Side-chain swaps in a minibinder against a Paenibacillus GAF domain-containing protein

An arginine on one helix of the target, a GAF domain-containing protein from Paenibacillus, stood out in the site: it met both acidic and aromatic side chains of the starting 94-residue minibinder. All structures and binding outcomes described here were predicted computationally, and none was measured.

Target sequence: MNDLLPEVKSELDSLRALISCDVAALAWIHSAHNFFRWRYISGNRNDRYRRISFKPGYGLSGMAVRLGRSVETNPLLGDTYRLRQDSALMLAEQLHSAFVAPIFGADNIPKGVVLVGQRNTYSFVPHDTALVEQTARRLGALKFNLS

Starting binder sequence: NTVDITLKELYKLSKLLENKSKKDLEAKLLKAAKILHKLIKKYSDVDEEKLYESIIKRYAKYGNEDPALIIFDVLEENGIEYYIHHDDEDEDED

Here is the predicted structure of the unmutated complex.
């Protein structure tokens, strides 16, 4: 039996503390279906993340999965409002900026994402985004099932 | 037993609640209640009037600063189980 939550909790709580963001969250693929559910969030104000799913290509997190690379809100492009409306998690947690890195399993198939977010307009710096991506790689290397 | 709500439906409801003008506010809140009732009526006996009262109460609390929070609160205080999905299949319903 895989007890997944302590390792996920440790990684995300540590990431949130290291980069001082408001939230850090993990979404994972739901069994054999083509959608992802939010499984853990550090720094959340409510438990609405449990009610939210997304598909590849839709919203910020869906784009990270579809493109196979990290994506973020960019205040210089003025797209944060539209991206928030396409992301139920950002709405539920009142996030105004986010950086999302995909999680790959051993087969290089996206298995989930790591999202970090702030409740103000913010541009994540390269040191912090590297830490998010390192966290995503460690989670992808773990043998666990979050279904 | 669970209402599936798309992000487009949430956006439509949120847009009605964003109104910064008092002109037409009551009509917009009532329209939001009608849309929400249409979404939930297969799964809940909560009627449109109850939803309208809940929306007014939460609107008085939050104003139009966080419209989506009003919708989340209204669903939850009326005991409605829901999931939010990002799905484009439903955008032709109007």
């Amino acid at each position: 039996m895989n007890d997944l939550l302590p390792e996920v909790k440790s990684e995300l709580d540590s990431l949130r503390a290291l980069i001082s963001c408001d939230v850090a969250a993990l979404a994972w693929i739901h069994s054999a279906h083509n959608f992802f559910r939010w499984r853990y969030i550090s720094g959340n104000r409510n438990d609405r993340y449990r009610r939210i799913s997304f598909k590849p290509g839709y919203g910020l997190s869906g784009m990270a999965v579809r493109l196979g690379r990290s994506v973020e809100t960019n205040p210089l492009l003025g797209d944060t409002y539209r991206l928030r409306q396409d992301s139920a998690l950002m709405l539920a947690e009142q996030l105004h900026s986010a950086f999302v890195a995909p999680i790959f399993g051993a087969d290089n198939i996206p298995k989930g994402v790591v999202l970090v977010g702030q409740r103000n307009t913010y541009s994540f710096v390269p040191h912090d985004t590297a830490l998010v991506e390192q966290t995503a790689r460690r989670l992808g290397a773990l043998k666990f099932n979050l279904s | 037993n669970t209402v599936d709500i798309t992000l487009k439906e949430l956006y439509k409801l949120s847009k009605l609640l964003e109104n910064k003008s008092k002109k037409d506010l009551e009509a917009k809140l009532l329209k939001a209640a009608k849309i929400l009732h249409k979404l939930i009526k297969k799964y809940s006996d909560v009627d449109e009037e109850k939803l309208y009262e809940s929306i007014i109460k939460r609107y008085a609390k939050y104003g139009n600063e966080d419209p989506a929070l009003i919708i989340f609160d209204v669903l939850e205080e009326n005991g409605i189980e829901y999931y939010i999905h990002h799905d484009d299949e439903d955008e032709d319903e109007d």

That arginine, target R48, formed salt bridges with D73 and E76 of binder helix 4 and lay against binder F72. Binder strand 2 paired with the target backbone at R51 and S53, while binder helix 1 reached target Y81, Q85, D86 and A88. A script chose the swaps, and each variant was compared with its parent, the best design up to that point.

(1) Binding was evaluated for E81V/H85E, which was predicted to hurt it severely. In the parent, binder E81, in the loop before strand 2, formed a salt bridge with target R51, and binder H85, on the strand, hydrogen-bonded to target S53. The valine only grazed target R51, and the new glutamate scarcely reached target R37 and S53. Losing the polar pairings probably outweighed a new contact between binder L10 and target L91, although the cost could not be assigned to either swap. The parent was kept.

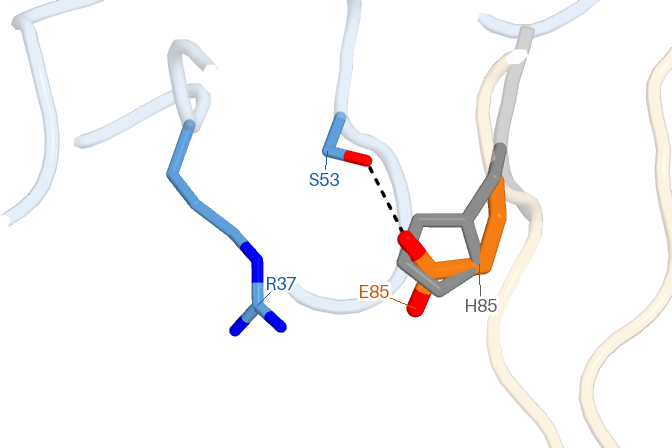
H85E is shown near target R37 and S53, with the old side chain in gray, the new one in orange and target residues in blue. These views use one predicted model apiece and draw its polar contacts as dashes; the text goes by what most predictions agree on, which may be fewer bonds.

(2) The modelled interface after D88P was plausibly less stable. Binder D88, in the loop after strand 2, had both rested against target Y58 and hydrogen-bonded to it. Proline preserved the packing, but its side chain cannot form a hydrogen bond. That loss may explain the decline, which came despite new contacts of binder L10 with target L91 and binder H86 with target S87. The swap was dropped.

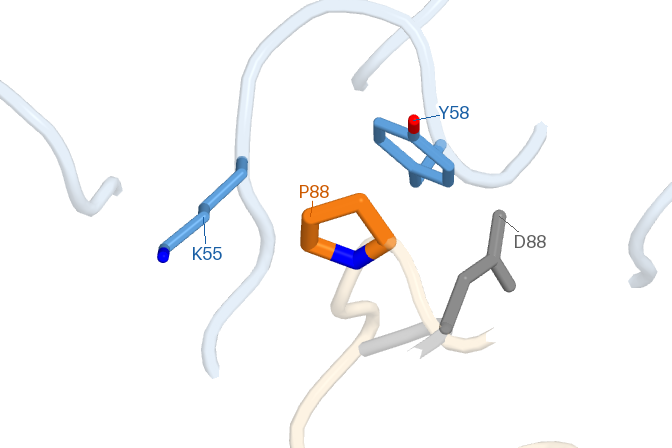
D88P is shown with target K55 and Y58.

(3) The L7A/Y82R variant was predicted to be a much weaker binder than the parent. Binder L7, on helix 1, had packed against target D86 and A88, while binder Y82, on strand 2, had lain along target R51 and made a backbone hydrogen bond to it. The variant could not be placed reliably on the target, so its contacts were unknown. Alanine may have left a gap, and arginine may have been repelled by target R51, but neither effect was isolated. Both swaps were discarded.

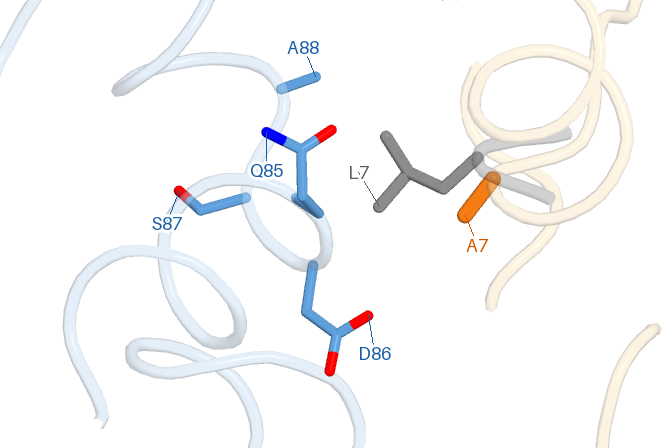
L7A is shown with target Q85, D86, S87 and A88, with the variant laid onto the parent's pose.

(4) F72E was, on the computed evidence, a large loss for binding. The ring of binder F72 had projected from helix 4 onto target R48 and A92, and with glutamate there, no trustworthy arrangement of the complex emerged. Although an acid could in principle pair with arginine, this spot seemed to need a broad nonpolar surface, and burying a charge is generally costly. Phenylalanine was retained.

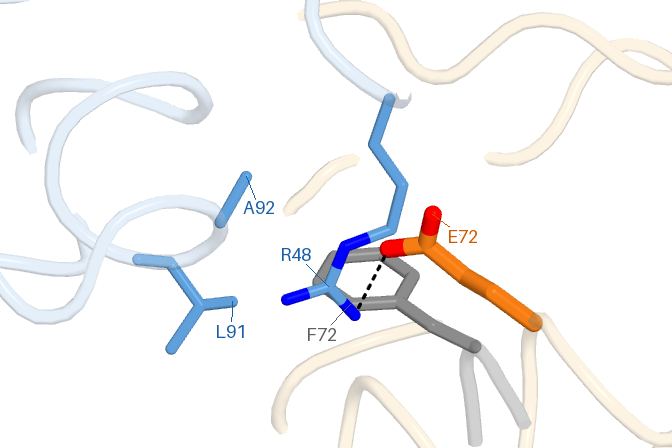
F72E is shown with target R48, L91 and A92.

(5) When L7Q/K15E was evaluated, it helped predicted binding. Both swaps lay on binder helix 1. Q7 kept the leucine's packing against target D86 and A88, extended it to target S87, and hydrogen-bonded to the target backbone at Q85 and A88. Binder K15 had only brushed target Y81, and E15 made no persistent contact. Elsewhere, binder H86 gained a hydrogen bond to target D86, and binder H85 lost its bond to target S53. An amide suits exposed backbone groups, which offered a possible explanation, but the swaps were not tested separately. This variant became the parent.

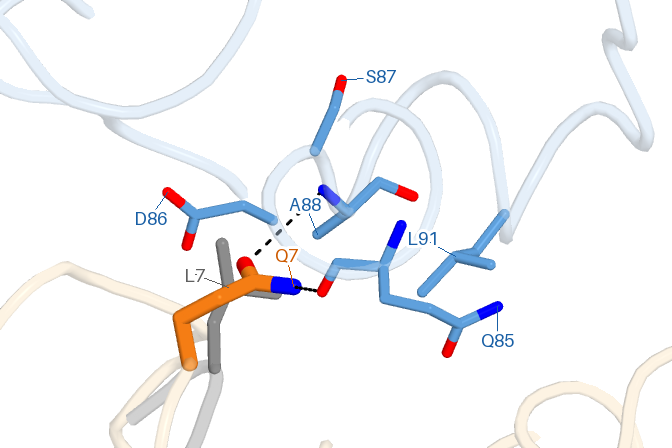
L7Q is shown with target Q85, D86, S87, A88 and L91.

(6) After I84S, the interface was expected to be far less stable. Binder I84 had sat at the center of the strand pairing, sharing backbone hydrogen bonds with target R51 and S53 and resting on target A88. The serine variant yielded no dependable binding geometry. Serine has the same backbone groups, so the branched hydrophobic side chain was probably needed to fill space and hold the strand in position. The parent was unchanged.

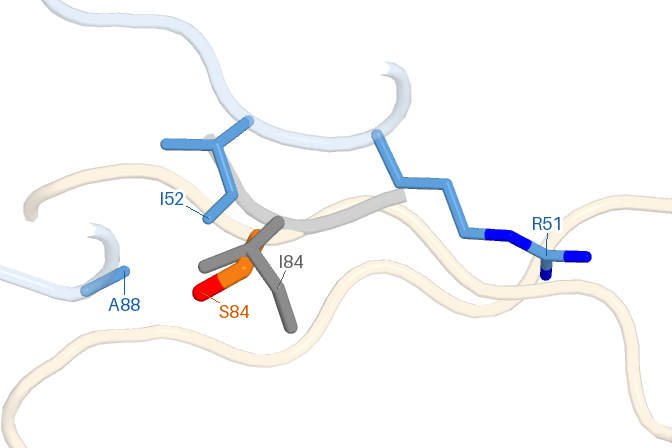
I84S is shown with target R51, I52 and A88.

(7) The E81D variant was essentially no different from the parent in predicted binding. Aspartate at this binder loop position formed the same salt bridge with target R51 as glutamate had. The loop apparently accommodated a shorter side chain that kept the charge. The swap was not carried forward.

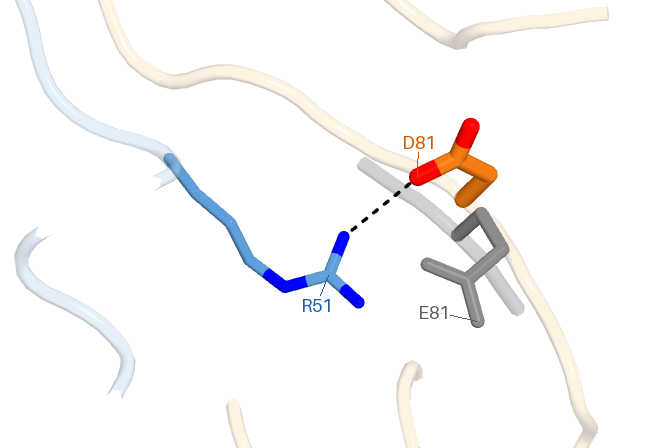
E81D is shown with target R51.

(8) Judged by the model, Y11S was a gain for binding. Binder Y11, on helix 1, had leaned on target Q85, whereas serine hydrogen-bonded to that residue's backbone. Binder L10 also gained packing against target A88 and L91, as did binder D66 against target Q94. Removing the bulky ring may have let the helix settle closer to the target. The variant became the parent, now carrying L7Q/Y11S/K15E.

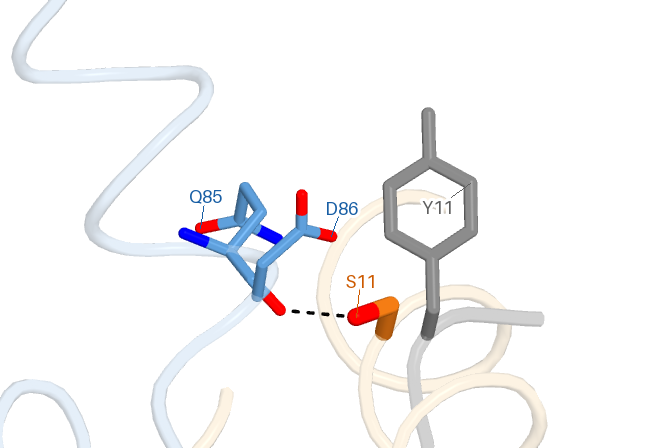
Y11S is shown with target Q85 and D86.

(9) Binding was computed for L25I, which neither helped nor hurt it appreciably. Neither leucine nor isoleucine at this position on binder helix 2 made lasting contact with the target. An exchange of similar hydrophobic residues away from the site presumably left the interface undisturbed. The parent was kept.

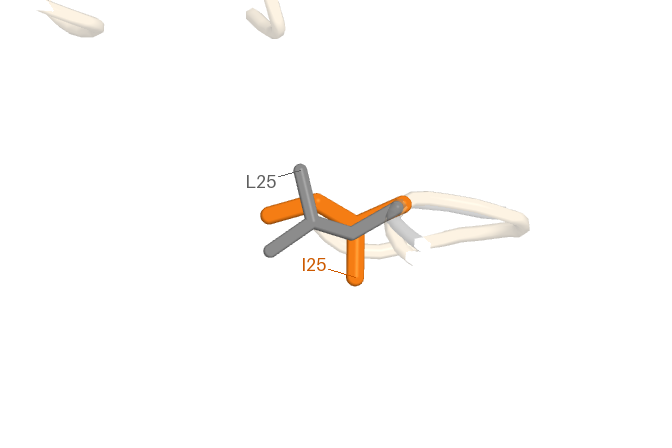
L25I is shown, with no target residue close enough to be drawn.

(10) With H85T, the predicted interface was plausibly as stable as before. In this parent, H85 of binder strand 2 made only marginal contact with target S53, and threonine did likewise. Binder I84 gained a backbone hydrogen bond to target S53 without evident benefit. The histidine ring seemed to contribute little in this setting, and the swap was not adopted.

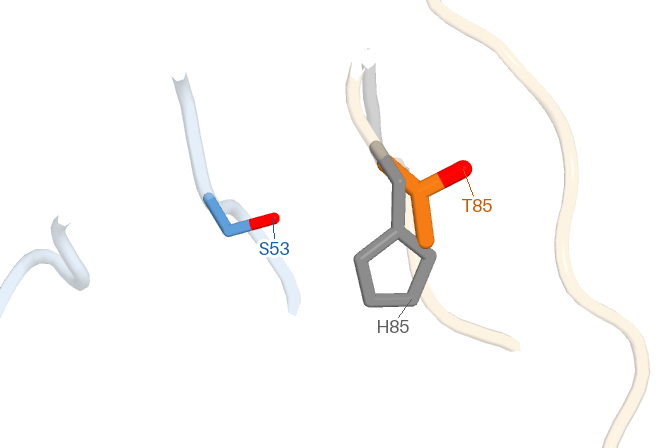
H85T is shown with target S53.

(11) The H86E variant was a stronger predicted binder than the parent. At the end of binder strand 2, H86 had packed against target Y58. E86 lay against target F54, Y58 and S87, paired its backbone with that of target S53 and K55, and hydrogen-bonded to the backbone of target A88. Binder E15 gained a salt bridge with target R82, binder Q7 reached target Y58, and binder D87 met target K55, while binder I84 lost its packing against target I52. The glutamate may have tethered the end of the strand and so allowed the backbone pairing to extend. This variant became the parent.

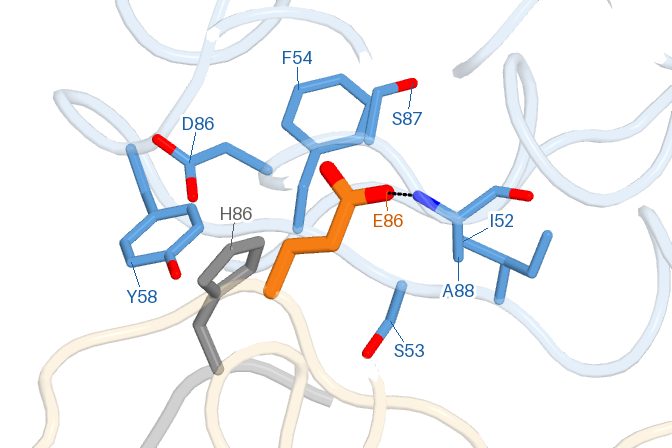
H86E is shown with target I52, S53, F54, Y58, D86, S87 and A88.

(12) D88P, made on this newer parent, appeared neutral for predicted binding. Binder D88 now only skimmed target Y58. Proline rested on target K55, and binder L10 lost contact with target A88. Unlike in variant 2, the aspartate had no hydrogen bond to give up, which may be why the same swap fared differently. It was not retained.

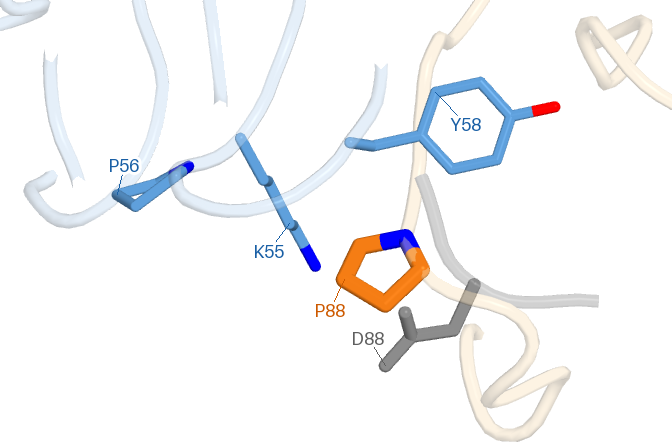
D88P is shown with target K55, P56 and Y58.

(13) Evaluation of F72L indicated that it hurt predicted binding. Binder F72 had spanned target R48, L91 and A92, but leucine reached only the arginine. Binder Q7 also lost its packing against target Y58 and S87, as did binder L10 against target A88. Taken with variant 4, this suggested that a nonpolar side chain met only part of the need, and that the size and shape of the ring mattered too. Phenylalanine stayed.

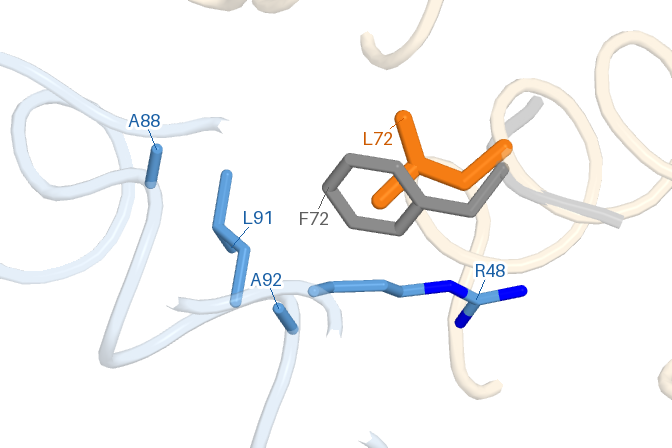
F72L is shown with target R48, A88, L91 and A92.

(14) The computed interface after L69D was plausibly about as stable as the parent's. Binder L69, on helix 4, had packed against target A92 and Q94. Aspartate instead formed a salt bridge with target R48 and a hydrogen bond to target Q94, while binder Q7 and E86 lost their packing against target Y58. The new polar interactions seemed roughly to offset the lost packing. The parent was kept.

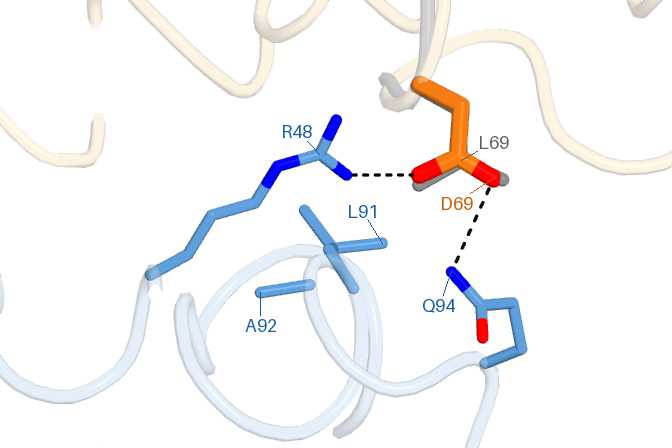
L69D is shown with target R48, L91, A92 and Q94.

(15) The I84L variant was predicted to bind more weakly than the parent. Leucine on binder strand 2 preserved the backbone pairing with target R51 and S53 and the contact with target A88, and it also touched target I52. Binder E86 gained packing against target A88, but binder E15 lost its salt bridge with target R82. The local contacts did not explain the decline; the lost bridge or leucine's lower preference for strands may have contributed. The swap was dropped.

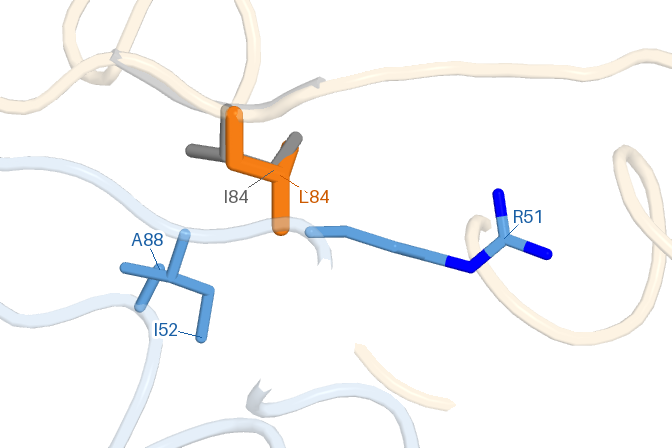
I84L is shown with target R51, I52 and A88.

The best design overall was variant 11, which carried L7Q/Y11S/K15E/H86E. It was predicted to bind far better than the starting design, and its interface was modelled with confidence.

Final binder sequence: NTVDITQKELSKLSELLENKSKKDLEAKLLKAAKILHKLIKKYSDVDEEKLYESIIKRYAKYGNEDPALIIFDVLEENGIEYYIHEDDEDEDED

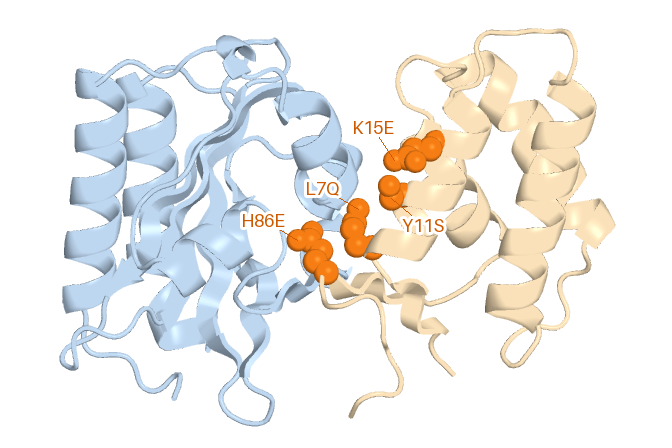
The whole final complex is shown with the target in pale blue, the binder in pale orange and the side chains that differ from the start as orange spheres.

The predictions favored a binder with hydrophobic anchors and extensive hydrogen bonding to the target backbone. The anchors were binder F72, spread across target R48, L91 and A92, and binder I84, resting on target A88 from within the paired strand. Glutamate at binder position 86 extended that pairing to target K55. On binder helix 1, the predictions preferred a small serine at position 11 and, tested only together, glutamine at 7 and glutamate at 15.

Acidic side chains faced the target's arginines in the favored design: binder D73 and E76 met target R48, binder E81 met target R51, binder E15 met target R82, and binder D66 met target R84. The binder tolerated either acid at position 81, leucine or aspartate at 69, and histidine or threonine at 85. The predictions argued against the combinations E81V/H85E and L7A/Y82R, and against proline at binder position 88 where it removed a hydrogen bond. Most consistently, they disfavored replacing either anchor: leucine was plainly worse at both, and glutamate at 72 or serine at 84 was far worse.